A site that mixes exposed hydrocarbon with closely spaced positive and negative charges poses a chemical problem: a binder must cover the nonpolar surface while finding partners for any charges it buries. The target here was the multidrug resistance operon repressor from Clostridium, and the binder was a nanobody.

Target sequence: MENSKASVLIKLTNSIYRCTQMYVDKKLKKFNLTTGTYPYILVLKRREGINQNELSRELNVDKSLCSRTIKRLIGLNYIRMEENKEDIRAHKLYITNKAEDVMPKIVKIIQEWIHILVQGTDEQEIAISIEFLERVLKNGTIYREKYCERMKKIE

Starting nanobody: EVQLQASGGGFVQPGGSLRLSCAASGYNFYFFPIGWFRQAPGKEREFVSAIDTLLNDATYYADSVKGRFTISRDNSKNTVYLQMNSLRAEDTATYYCAPAKEKRGRMTADGYDYWGQGTQVTVSS

In silico complex, binder last:
């Protein structure tokens, strides 16, 4: 079938992510952070006191990976957990002062990478591309949430 | 160090309009929401509106201003505007802009120690 332009979507997004890892992981190594871990801190800076399920949903990562990554970031003293003794699912997550201190450096590194990636593009091209990618992401998220809903019934 | 500056306040009759501006300087505001907050004498600061560039300019409004106020960002992404229409006496306050975050399901200002001079909005008959 002649759906050739859409067929490269997965290749392109995967390749962009790998380029991102090469740049970002190198620059964040001194903070013991990676492309896969810094977004946890960024989300919690923007949304203090959310629980693990909310964080997993916003980052589009499965619950077990999310749990392991949170545990690692707590061990690095980037994240802290506020215990809810009556509802363990409602444990609230916060960033630490250590995370606050490195946040400007993280943001600067990511902005530098974004600047490199969008060289030679204009605002219209960027806006159209974002709308397209948002629709693609929404389709994937709806599909994944449908299967996650079925898994919750087993617990 | 102040990185966000609010301006555009004034005196207006009930039912009138004003447009506030929040100019960013040295702020990396692409990754964090920019919010408008207000404080009337003797009252606590309260959230008014926010715009989040990272979420494709998603907008948020307090219930008390929905349908009357519109938050927007210009193409330069260095200025955030609050268009306030159908103003009421209850909207009289000093308005501040600050980085915003969500805490316990509510939008709050993010670590902004100095609220600057703010800009006064006075709605009187």

Numbering runs sequentially along each chain and follows no antibody scheme. Initially, CDR1 lay against a helical patch around target L42 and V107, CDR2 met target R46, and CDR3 ran along target K45 to E48. All structures were computed, and each swap's effect was inferred from the predicted interface rather than measured. Each candidate was built on and compared with the template, the best design so far.

## Candidate 1

F32Y+R104Q was predicted to diminish binding sharply. In the template, binder F32 rested against target L42, K45, R46, M103 and V107, while binder R104 sat near the like-charged target K92. A tyrosine hydroxyl may be costly in that partly nonpolar setting, but the candidate could not be placed reliably, so the cause remained uncertain.

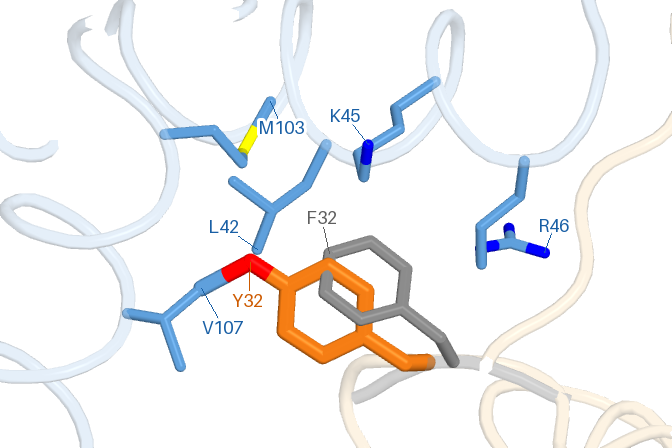
F32Y is shown with the old side chain gray, the new one orange, and target L42, K45, R46, M103 and V107 blue. In every panel, a dashed line is a polar contact in that particular model; the text follows the consensus of the predictions, so the two can differ.

## Candidate 2

With Y30G+F31M, the modelled interaction got much weaker. Binder Y30 had no consistent partner, whereas F31 covered target L42, V107, I110, Q111 and I114. No dependable pose emerged; methionine may have replaced the ring poorly, or glycine may have loosened CDR1.

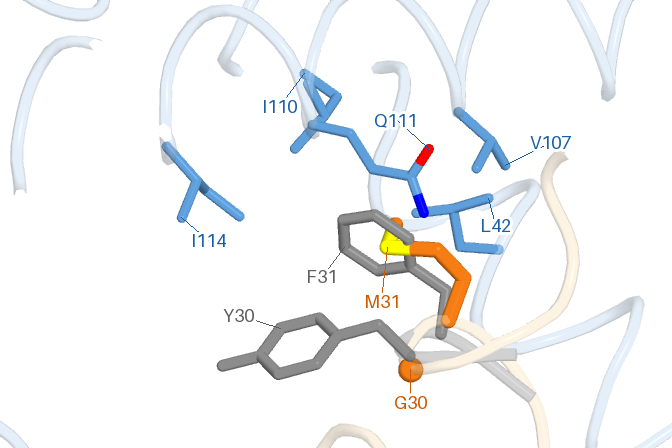
Y30G+F31M is shown beside target L42, V107, I110, Q111 and I114.

## Candidate 3

Y30A+K101N reduced predicted binding. In CDR3, K101 had leaned on target R46 and formed a salt bridge with target E48, which neutral asparagine cannot reproduce. That loss was a plausible cause, although the new pose was uncertain and Y30A may have contributed.

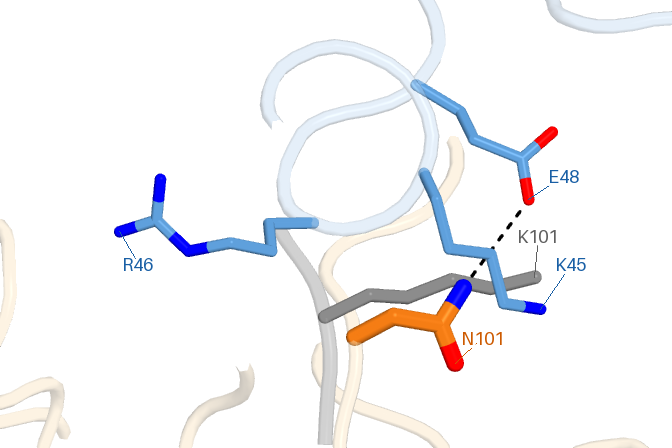
K101N appears with target K45, R46 and E48.

## Candidate 4

L55R+R104D was predicted to boost binding greatly, and this design became the template. Where binder R104 had faced a like charge, D104 formed a salt bridge with target K92, a hydrogen bond to target Y94 and a backbone hydrogen bond with target E48. In CDR2, L55 had only grazed target R46; R55 reached target R47 and E58, despite the nearby positive charges.

Binder K103 lost its salt bridge to target E48, and binder F31 its backbone hydrogen bond to target R46. The charge reversal offered the simplest explanation for the gain, but neither swap was tested alone.

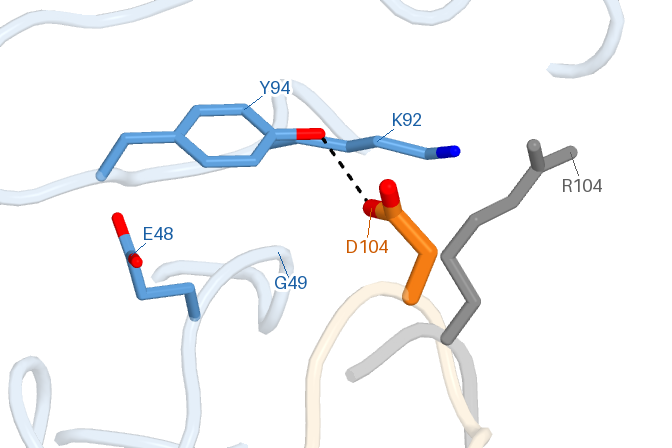
R104D is drawn with target E48, G49, K92 and Y94.

## Candidate 5

Predicted binding was essentially unchanged by L54Y+D110E, so the template stayed. Binder Y54 lay against target R46 as leucine had, and binder E110 kept the salt bridge to target K45 while no longer sitting close to target E100. Both swaps apparently preserved the existing roles.

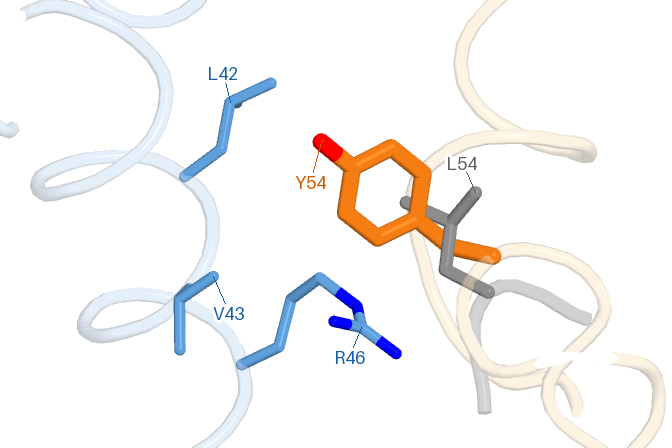
L54Y is shown near target L42, V43 and R46.

## Candidate 6

K103S+D104G was predicted to be tolerated, but was not carried forward. Glycine gave up the aspartate's bonds to target E48, K92 and Y94. Meanwhile, binder S103 gained a hydrogen bond to target E48, and binder R55 a salt bridge to target E58. These may have compensated, or removing the original arginine at 104 may have mattered more than adding an acid.

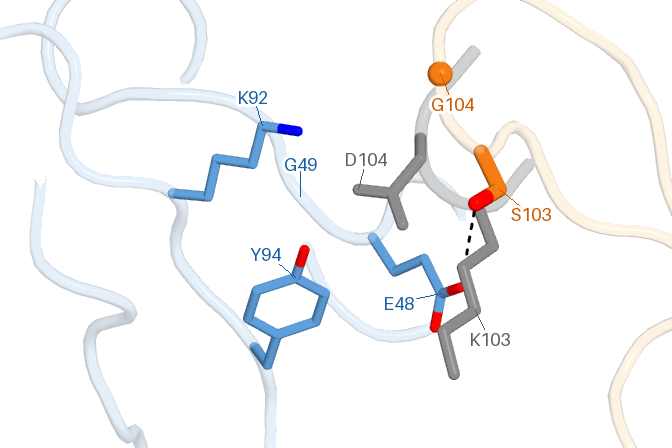
K103S+D104G appears beside target E48, G49, K92 and Y94.

## Candidate 7

The modelled interaction got weaker with F31L+P33D. Binder F31 had spanned target V107, I110, Q111 and I114, but leucine reached only V107. Binder D33 gained a salt bridge to target R46, while neighbouring F32 lost contact with target K45. The new charge pair apparently could not offset the reduced coverage.

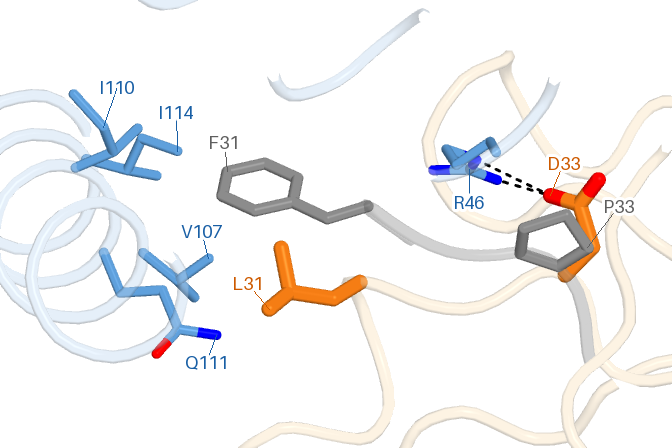
F31L+P33D is shown with target R46, V107, I110, Q111 and I114.

## Candidate 8

F32I+R55K was predicted to be damaging. Binder I32 retained none of phenylalanine's contacts with target L42, K45, M103 and V107. Binder K55 paired with target E58 but remained near target R46 and R47. Since position 55 kept its charge, losing the ring seemed the likelier cause.

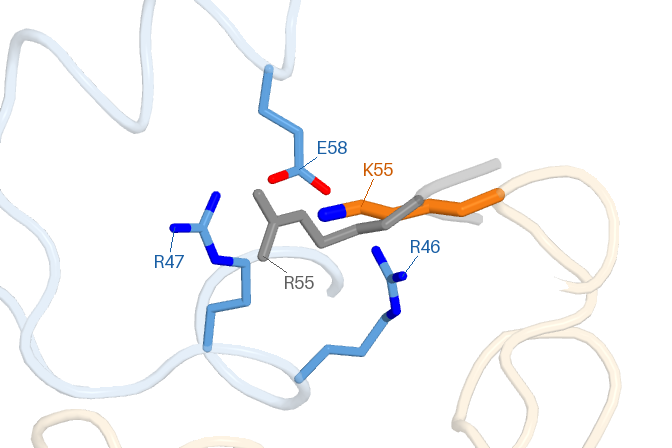
R55K is drawn among target R46, R47 and E58.

## Candidate 9

R55P+Y112S left predicted binding about the same and was not retained. Binder P55 touched target E134 instead of R47 and E58, and binder L54 lost contact with target R46. Position 112 in CDR3 had no steady partner in either form. Arginine at 55 therefore appeared dispensable in this setting.

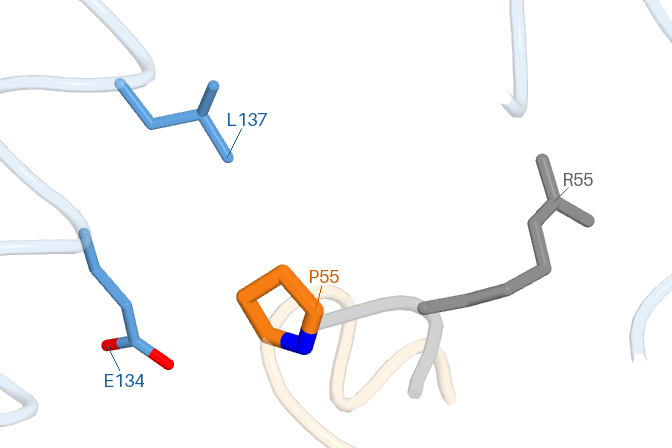
R55P is shown near target E134 and L137, with the old binder laid onto the new pose.

## Candidate 10

F31W+L54Q was predicted to be tolerated, leaving the template in place. Binder W31 kept phenylalanine's contacts and added target L42, while binder Q54 took over leucine's contact with target R46. The helical patch seemed to accommodate a larger ring, though the pair brought no net gain.

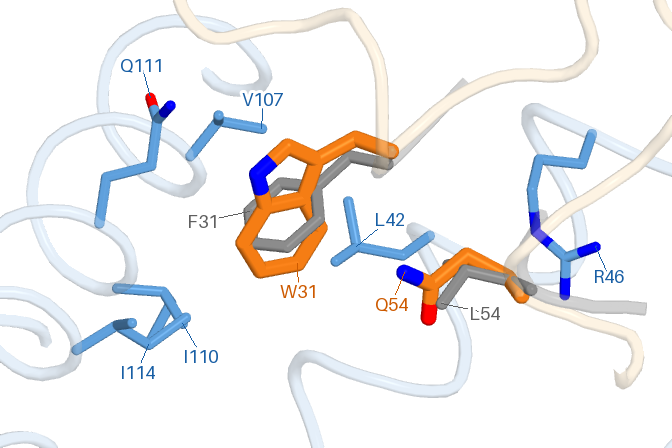
F31W+L54Q appears with target L42, R46, V107, I110, Q111 and I114.

## Candidate 11

Y30F+L54Q improved predicted binding, and both swaps entered the template. Binder position 30 still had no steady target contact, and Q54 lay against target R46 just as L54 had. The contacts did not explain the gain. L54Q had brought no benefit alongside F31W, which hinted at a role for Y30F without isolating it.

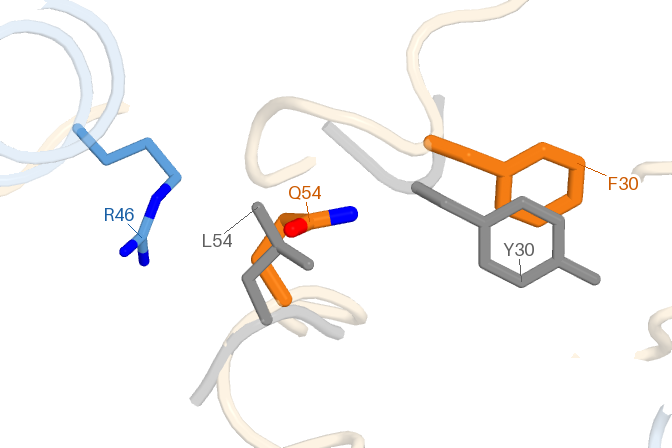
Y30F+L54Q is shown with target R46.

## Candidate 12

With R55Y+N56Y, predicted binding was greatly reduced. Binder Y55 exchanged arginine's contact with target R47 for contact with R46 and a hydrogen bond to E58. Binder Y56 settled against target E134, which asparagine had only brushed, while binder D104 lost its close fit against target Y94. Adjacent bulky rings may have strained CDR2, but the contacts did not account for so large a drop.

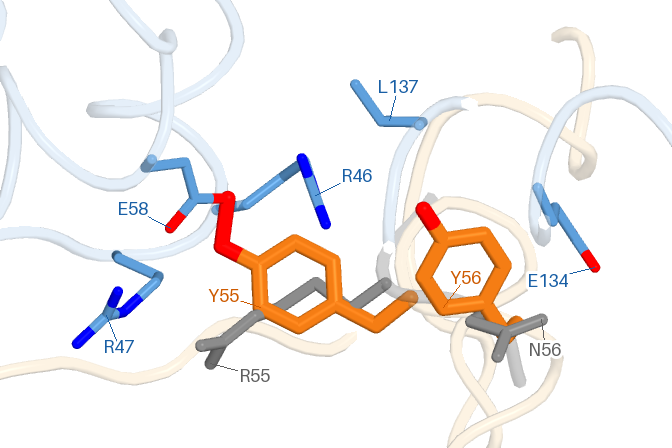
R55Y+N56Y is drawn with target R46, R47, E58, E134 and L137.

## Candidate 13

P33M+T53V was predicted to be advantageous and was adopted into the template. Binder M33 touched target R46, as proline had, and position 53 still lacked a steady partner. Elsewhere, binder N28, D52 and R55 gained contact with target Q111, R46 and E58, respectively, while binder F31, F32 and E102 shed some contacts. The loops may have settled differently, but neither swap could be credited alone.

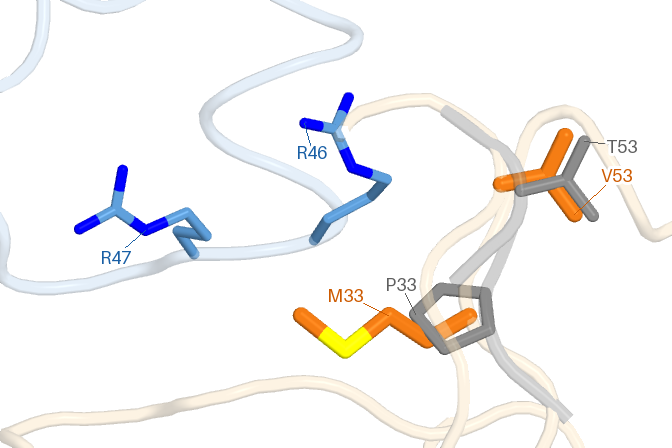
P33M+T53V appears beside target R46 and R47.

## Candidate 14

F32G+D104S made the modelled interaction much weaker. Binder F32 had rested on target K45, whereas glycine merely skimmed target R46. Binder S104 kept the backbone bond to target E48 but lost target K92 and Y94. Because an earlier candidate had tolerated glycine at 104, suspicion fell mainly on removing the ring at 32, which may also support the shape of CDR1.

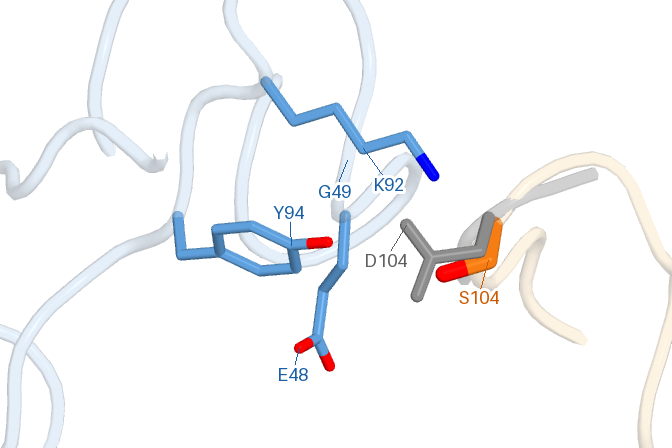
D104S is shown with target E48, G49, K92 and Y94.

## Candidate 15

M33E+D110N was predicted to be severely damaging. Unlike methionine, binder E33 scarcely reached target R46, despite its complementary charge. Binder N110 hydrogen-bonded to target K45 but lacked the aspartate's salt bridge. Either loss could have mattered, and removing the like charge near target E100 evidently did not compensate.

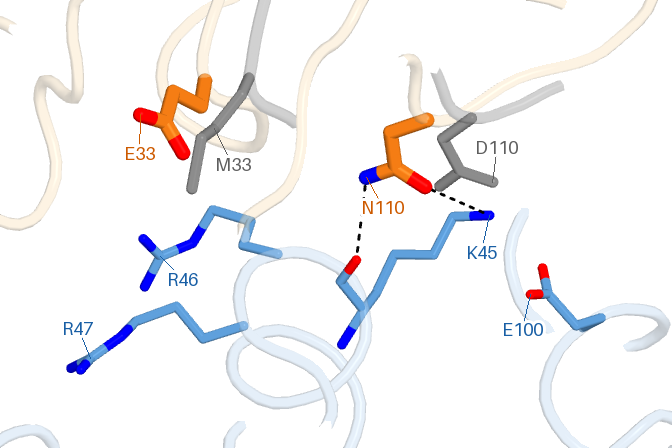
M33E+D110N is drawn near target K45, R46, R47 and E100.

## Candidate 16

F31P+D104L was predicted to diminish binding. Binder P31 still touched target L42 and V107 but no longer I110. Binder L104 kept the backbone bond to target E48 and lay against target K92, without the salt bridge or the hydrogen bond to target Y94. Binder R55 also lost its salt bridge to target E58. Both reduced coverage and lost polar bonds may have contributed.

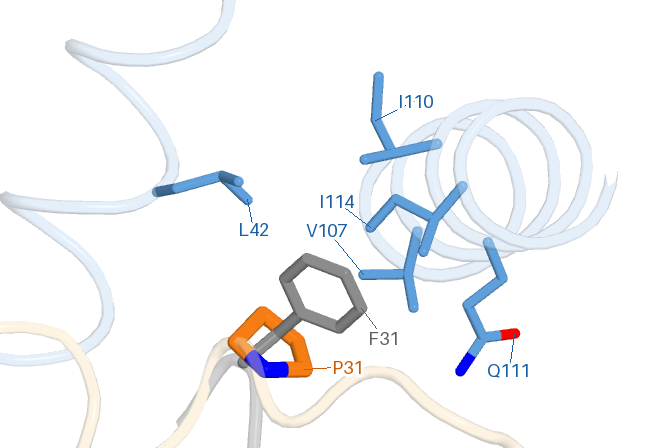
F31P appears with target L42, V107, I110, Q111 and I114.

## The resulting design

The best design was candidate 13, which carried Y30F+P33M+T53V+L54Q+L55R+R104D relative to the start. Its predicted binding was far better than the starting nanobody's, and its interface was modelled with confidence.

Final nanobody: EVQLQASGGGFVQPGGSLRLSCAASGYNFFFFMIGWFRQAPGKEREFVSAIDVQRNDATYYADSVKGRFTISRDNSKNTVYLQMNSLRAEDTATYYCAPAKEKDGRMTADGYDYWGQGTQVTVSS

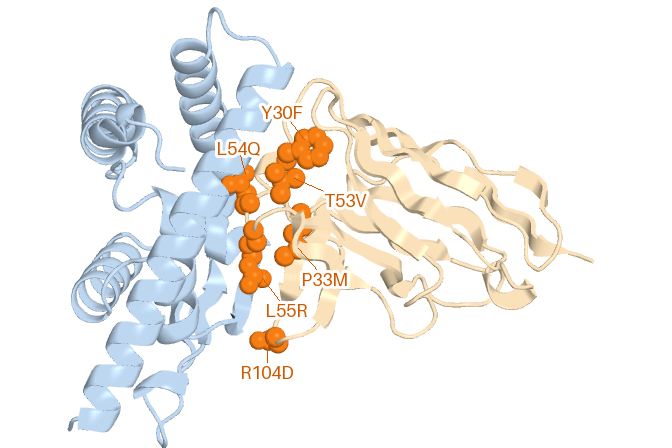
The final complex is shown with the target pale blue, the binder pale orange, and side chains that differ from the start as orange spheres.

## What this target wants

In CDR1, the predictions favored an aromatic ring at 31, phenylalanine or tryptophan, over target L42, V107 and I110, together with phenylalanine at 32. Around target R46, the preferred design placed M33, D52 and Q54, combining close side-chain contact with a salt bridge from D52.

In CDR3, they favored complementary charges: binder K101 opposite target E48, E102 opposite target R47, D104 opposite target K92, and either acid at 110 opposite target K45. Backbone hydrogen bonds from binder 102 and 104 aligned this loop with the target. D52 and E102 were never varied, and D104 was replaceable in one pairing.

The predictions argued against nonaromatic residues at binder 31, replacing F32, an acid at 33, neutralizing 101 or 110, arginine at 104, and paired tyrosines at 55 and 56. Because every candidate carried two swaps, these preferences for individual positions remain inferences.